# Designing a minibinder for a glyoxalase-like domain

A tryptophan, with the largest ring system of any amino acid, sits on a strand of our target, a Glyoxalase/Bleomycin resistance-like N-terminal domain-containing protein. Around it lie more strands, several loops and a short helix. We explore this surface with a 63-residue minibinder.

The target sequence: MADGSEPLSQQCTNKVGEICWLEIPVHDAARAQKLYADVFGWECNPEAIPKGDHGVASLHFFSSKAKGINGAFLLMEEGYEATKYGKLGGKEVLPPLPTFCVEECDATLDKVKSHGGKTQWRRRPAKSENSPKTEIGGDMGFYARFTDTEGNVIGIWSQK

The starting binder: MLKVKVFPTKEEMQKAVREYIKENPKVVKIQAFHLRAGNAGFLIRDEDGNVIIFLLNEDLLKQ

Every structure and binding outcome here is a computer prediction rather than a laboratory measurement. Each variant is built on the best design so far, called the reference, and compared with it. All mutations are in the binder.

## The first two strands

What happens with Leu2 to Phe in strand 1 and Gln31 to Leu in strand 2? The pair is predicted to strengthen binding and becomes the reference. The starting design cannot be placed reliably on the target, but this one can. Phe2 rests against target residues Glu43 to Asn45 and Phe61 to Ser63, and its backbone hydrogen bonds to Asn45. Leu31 meets the target's Asn70. The ring's broad footprint suggests an anchor, although the two mutations are not tested separately.

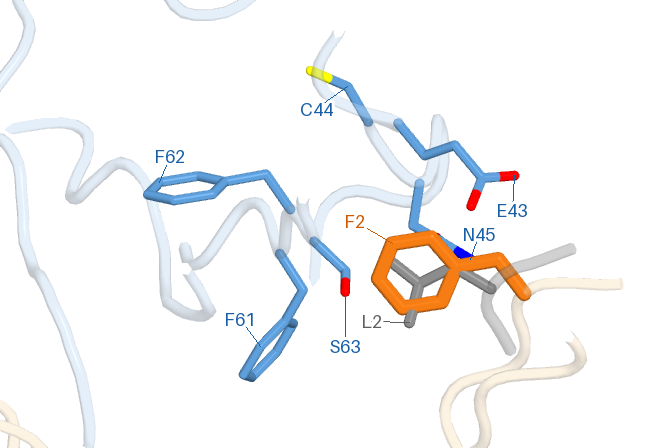
Leu2 to Phe near target Cys44, Asn45 and Phe61, with the old side chain gray, the new one orange and target residues blue. In every panel, a dashed line is a polar contact in that particular model; only those that persist from model to model count as bonds in the text.

## Strand 4 and the loop beyond it

How does Asn57 to Tyr fare in the loop after strand 4? This variant is expected to be a stronger binder and is carried forward. Asparagine only grazes the target's Pro50, whereas tyrosine lies against Ile49 and Pro50 and hydrogen bonds to the proline's backbone. Aromatic rings pair well with proline, which may explain the gain. The binder's Asp59 also loses its close approach to the like-charged target Asp53, while Leu31 leaves target Asn70.

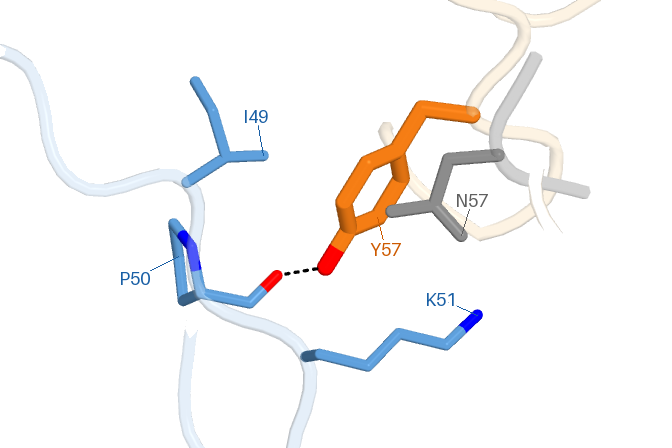
Asn57 to Tyr beside target Ile49, Pro50 and Lys51.

What about a ring on strand 4 itself, Ile53 to Phe? The mutation is predicted to weaken binding, so isoleucine stays. Ile53 touches the target's Phe61, but phenylalanine finds no lasting partner. The binder shifts, and its Ile30 loses a backbone hydrogen bond with target Thr13. The ring is probably too bulky for this space.

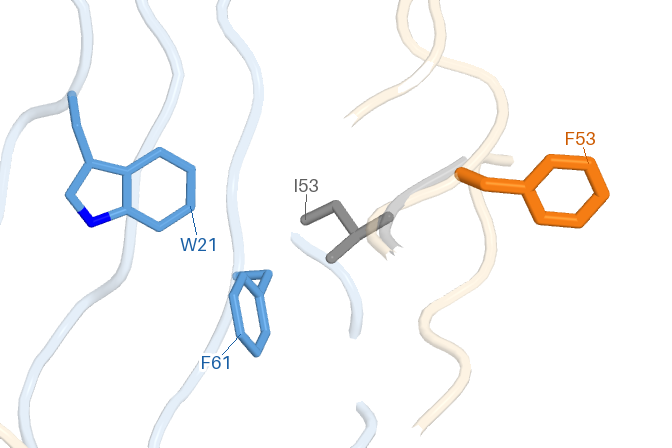
Ile53 to Phe with target Trp21 and Phe61.

## Across the sheet and the first helix

What follows from Phe33 to Val and Leu35 to Lys, both on strand 2? A weaker binder is expected, and the pair is dropped. Both original side chains lean on the target's Trp21 and Phe61, with Leu35 also reaching Glu23 and Leu59. The variant has no dependable binding arrangement. Shrinking one hydrophobic side chain and charging the other plausibly spoils the fit to this largely oily patch.

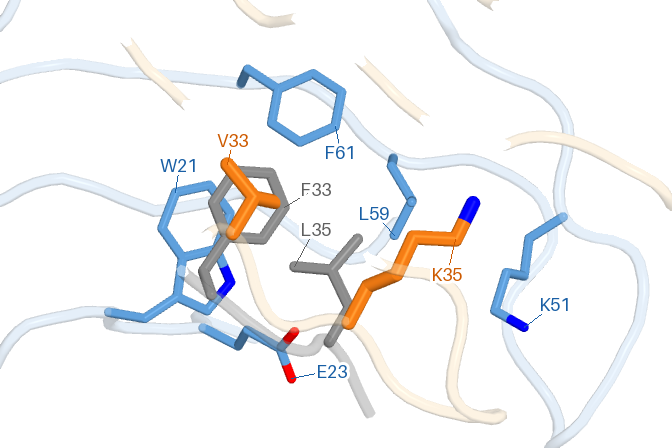
Phe33 to Val and Leu35 to Lys near target Trp21, Glu23, Leu59 and Phe61.

How does strand 1 respond to Phe2 to Asp? Predicted binding is far weaker, and the reference stands. Phenylalanine spans the target strands around Cys44 and Phe61, while with aspartate the complex becomes uncertain. A short, charged group prefers water and probably cannot replace that broad, nonpolar surface.

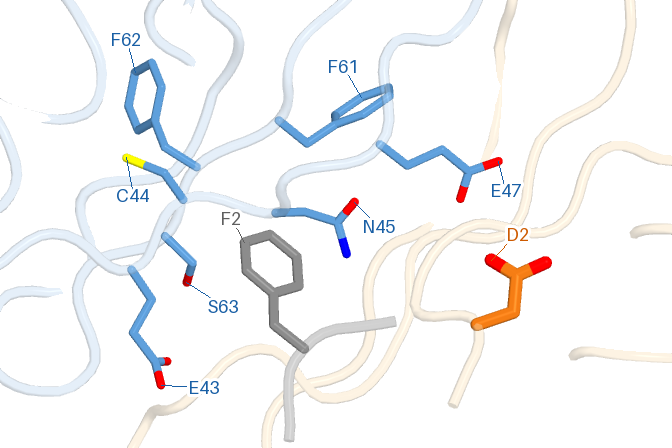
Phe2 to Asp, laid onto the reference pose, near target Glu43, Cys44 and Phe61.

What if Arg18 to Ser in helix 1 accompanies Ile30 to Gly in strand 2? Together they are predicted to weaken binding, and neither is kept. Arg18 hydrogen bonds to the target backbone at Gly4 and Glu6 and rests on Leu8, a region serine merely brushes. Gly30 preserves the backbone pairing with target Thr13 but gives up isoleucine's contacts with Gln11 and Cys12. Either loss could be responsible.

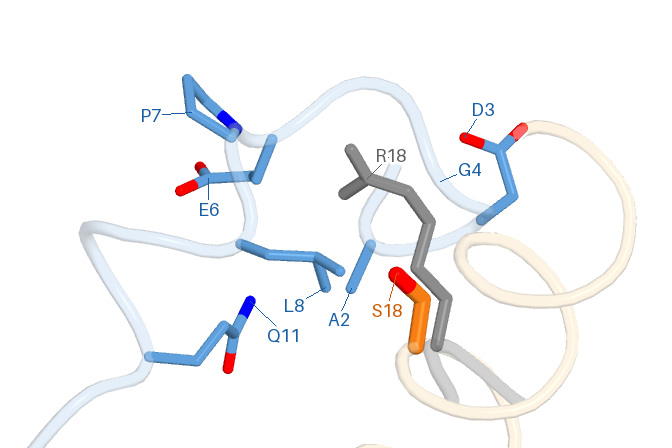
Arg18 to Ser beside target Gly4, Glu6 and Leu8.

What does Phe2 to Glu do on strand 1? This variant is expected to be a much weaker binder and is set aside. Without the ring against target Cys44 and Phe61, there is again no trustworthy placement. Glutamate's extra length over aspartate brings no rescue, and the target's nearby Glu43 may repel either acid.

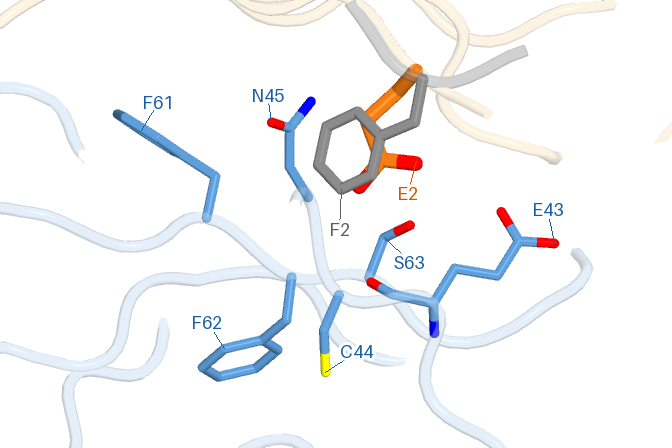
Phe2 to Glu near target Glu43, Asn45 and Phe61.

How do Phe2 to Met, Leu31 to Phe, His34 to Tyr and Leu55 to Asn combine across strands 1, 2 and 4? They are predicted to weaken binding greatly and are discarded. In the reference, Phe2 and Leu55 both meet target Phe61, Leu31 meets Cys20 and Trp21, and His34 skims Glu23. The variant cannot be positioned with confidence. Poorer cover for Phe61 is a reasonable suspect, but no mutation can be singled out.

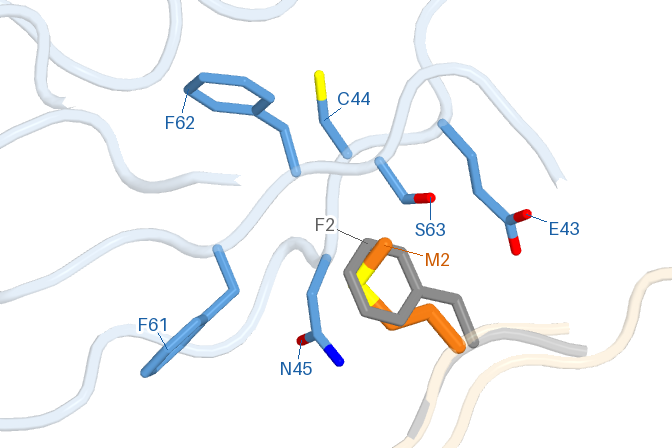
Phe2 to Met near target Cys44, Phe61 and Phe62.

## Around the target's aromatic pair

What comes of Leu35 to Met on strand 2? It is predicted to strengthen binding and joins the reference. Methionine touches the same target residues as leucine: Trp21, Glu23, Leu59 and Phe61. Elsewhere, the binder's Leu31 regains target Asn70, and Arg18 loses its bond to target Gly4. These contacts do not clearly explain the gain, though an unbranched, flexible chain may settle more comfortably here.

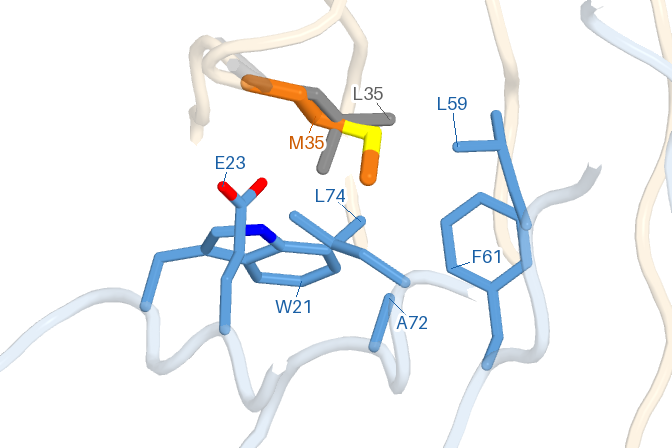
Leu35 to Met among target Trp21, Glu23, Leu59 and Phe61.

And Leu55 to Ala on strand 4? A far weaker binder is expected, so leucine remains. Leu55 reaches the target's Ile49 and Phe61, while alanine hardly reaches even Phe61. The binder's Tyr57 also loses its hydrogen bond to target Pro50. Some new contacts appear nearby, but apparently they cannot make up for leucine's hydrophobic bulk.

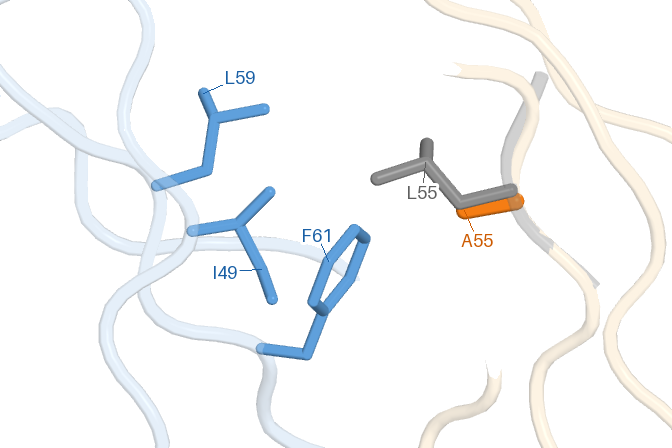
Leu55 to Ala with target Ile49, Leu59 and Phe61.

What happens when Lys22 to Ala and Asp59 to Ser in the helices come with Phe33 to Ser and Phe42 to Gln in the strands? The set is predicted to weaken binding sharply and is not retained. In the reference, Phe33 covers target Trp21, and Phe42 covers Leu8 and Cys12. Lys22 has no stable target partner, and Asp59 sits near the target's Asp53. No reliable complex emerges for the variant. Losing both rings is the likeliest cause, outweighing any relief from charge repulsion.

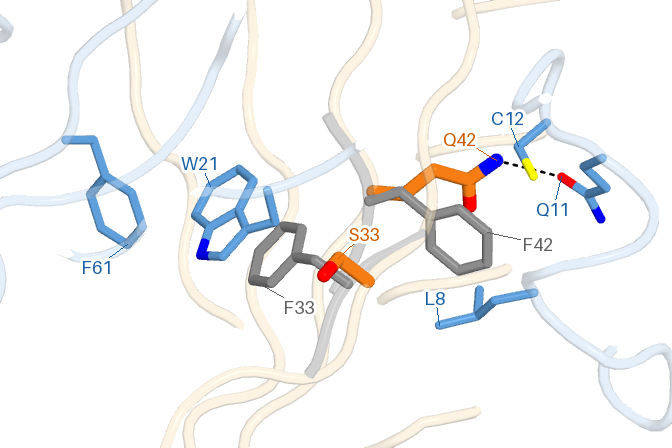
Phe42 to Gln and Phe33 to Ser near target Leu8, Cys12 and Trp21.

## The target's loops and short helix

How does the loop after strand 2 take Ala37 to Met? Binding is predicted to weaken, and the reference keeps alanine. Ala37 touches target Lys51, and its backbone hydrogen bonds to Lys51 and His54. Methionine spreads onto the target's Val56, Leu59 and Leu74, but those hydrogen bonds disappear. The added surface may come at the expense of the loop's positioning.

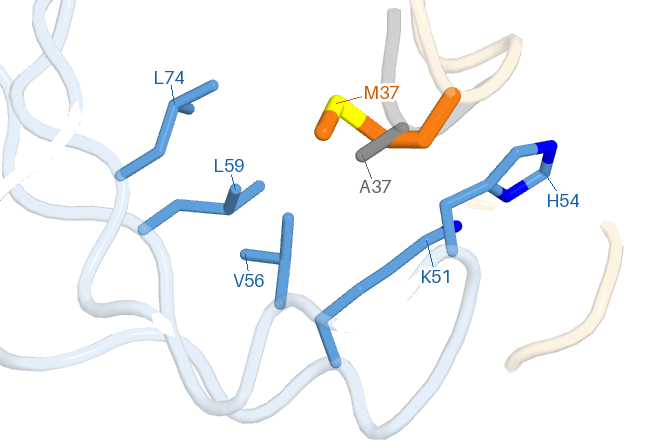
Ala37 to Met among target Lys51, His54, Val56, Leu59 and Leu74.

What is the effect of Gln14 to Lys in helix 1? Predicted binding is essentially unchanged, and glutamine stays. Both side chains rest on the target's Leu8, probably through their carbon stems, which would make the differing tips unimportant.

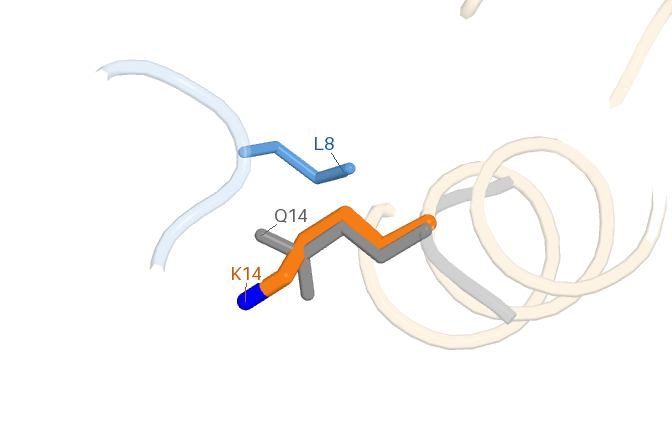
Gln14 to Lys beside target Leu8.

What about Ile30 to Met, Ala37 to Thr, Asn39 to Asp and Arg45 to Ala, spread over strands 2 and 3 and their connecting loop? The result is expected to be a stronger binder and becomes the reference. Met30 keeps isoleucine's contacts and adds target Leu8. Thr37 gains target Val56, though alanine's backbone hydrogen bonds are absent here. Asp39 turns a hydrogen bond with target Lys51 into a salt bridge.

Ala45 gives up arginine's bonds to target Ser63 and Ser64 and sits against Ala66, which the binder's Lys29 now also engages. Charge pairing and extra nonpolar contact could both help, but the credit belongs to the group.

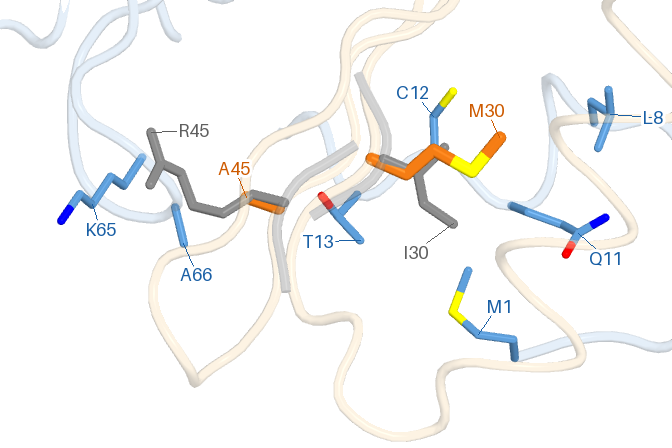
Ile30 to Met and Arg45 to Ala with target Leu8, Cys12, Thr13 and Ala66.

## Along strand 2 and its neighbors

Where do Lys3 to Asn in strand 1, Met35 to Glu in strand 2, and the loop mutations Arg36 to Gln and Thr37 to Asn lead? They are predicted to weaken binding severely, and none is adopted. Glu35 loses methionine's hold on the patch around target Trp21 and Phe61, and Asn37 lets go of target Lys51 and Val56. Gln36 trades target Glu23 and Leu74 for a hydrogen bond to His54, while position 3 still only grazes Asn45. The whole binder shifts. An acid facing oily residues and the target's Glu23 may be the main problem, though it is not tested alone.

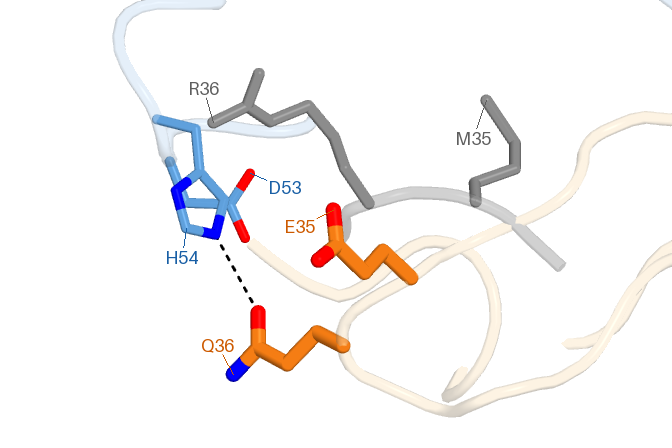
Met35 to Glu and Arg36 to Gln near target Asp53 and His54, with the old binder laid onto the new pose.

How does strand 2 fare with Leu31 to Asn and Ala32 to Lys? Binding is predicted to strengthen, and both enter the reference. Position 31 exchanges its contact with target Trp21 for hydrogen bonds to Thr13 and the backbone of Asn14. Where alanine makes only glancing contact, Lys32 lies along target Ser9 and Cys12 and bonds to Asn14 through its backbone. The binder's Ile53 picks up Trp21. Polar groups seem well matched to this target loop.

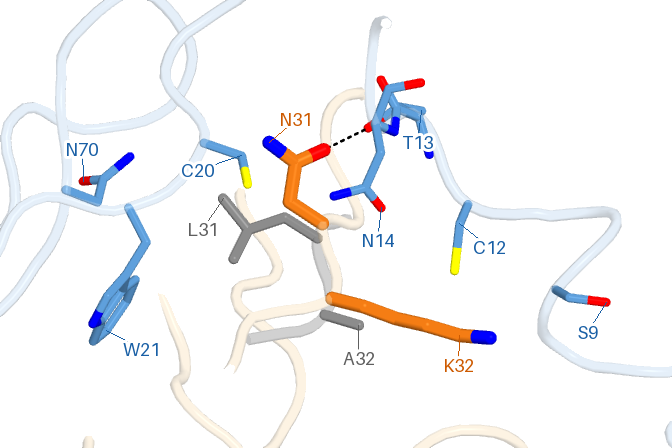
Leu31 to Asn and Ala32 to Lys near target Ser9, Cys12, Thr13 and Asn14.

What do Lys32 to Arg on strand 2 and Leu43 to Met on strand 3 bring? This variant is expected to be a weaker binder, so the reference holds. Met43 keeps leucine's contacts with target Trp21 and Asn70. Arg32, however, only skims target Cys12 and Asn14, and the neighboring Asn31 loses its bond to the Asn14 backbone. That points toward arginine as the cause without proving it.

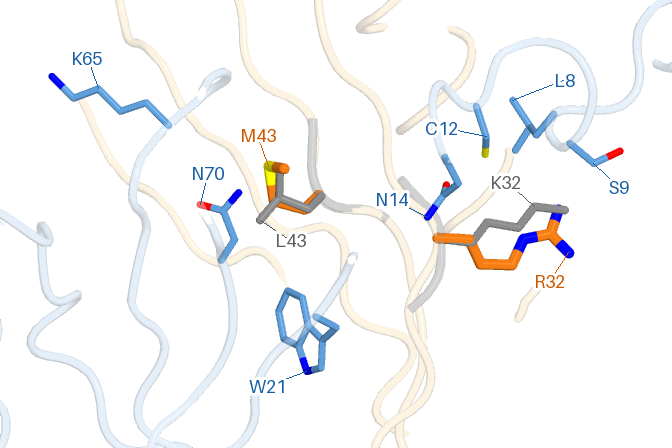
Lys32 to Arg and Leu43 to Met with target Cys12, Asn14, Trp21 and Asn70.

## The whole interface

The best design is the variant that introduces Asn31 and Lys32. It also carries Phe2, Met30, Met35, Thr37, Asp39, Ala45 and Tyr57 from earlier references. Its interface is confidently modelled, and it is expected to be a far stronger binder than the start.

Its sequence: MFKVKVFPTKEEMQKAVREYIKENPKVVKMNKFHMRTGDAGFLIADEDGNVIIFLLYEDLLKQ

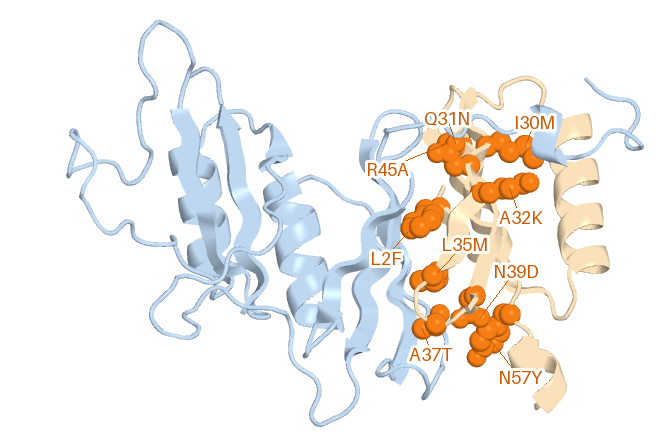
The final complex, with the target pale blue, the binder pale orange and side chains that differ from the start as orange spheres.

The predictions favor a binder that covers the target's Trp21 and Phe61 with hydrophobic side chains. The clearest evidence comes from single mutations, which support phenylalanine at binder position 2, methionine at 35, isoleucine at 53 and leucine at 55, plus tyrosine at 57 against target Ile49 and Pro50.

Grouped mutations give less direct support to rings at binder positions 33 and 42 and a sizeable nonpolar side chain at 30, whose backbone pairs with target Thr13. They also favor polar partners at the edges: Asn31 and Lys32 along the target loop around Asn14, and Asp39 opposite target Lys51.

The predictions disfavor acids at binder position 2, a bulky ring at 53, trimming 55 to alanine and methionine at 37. A charge at 35 also looks best avoided, although it is only ever tried alongside other mutations.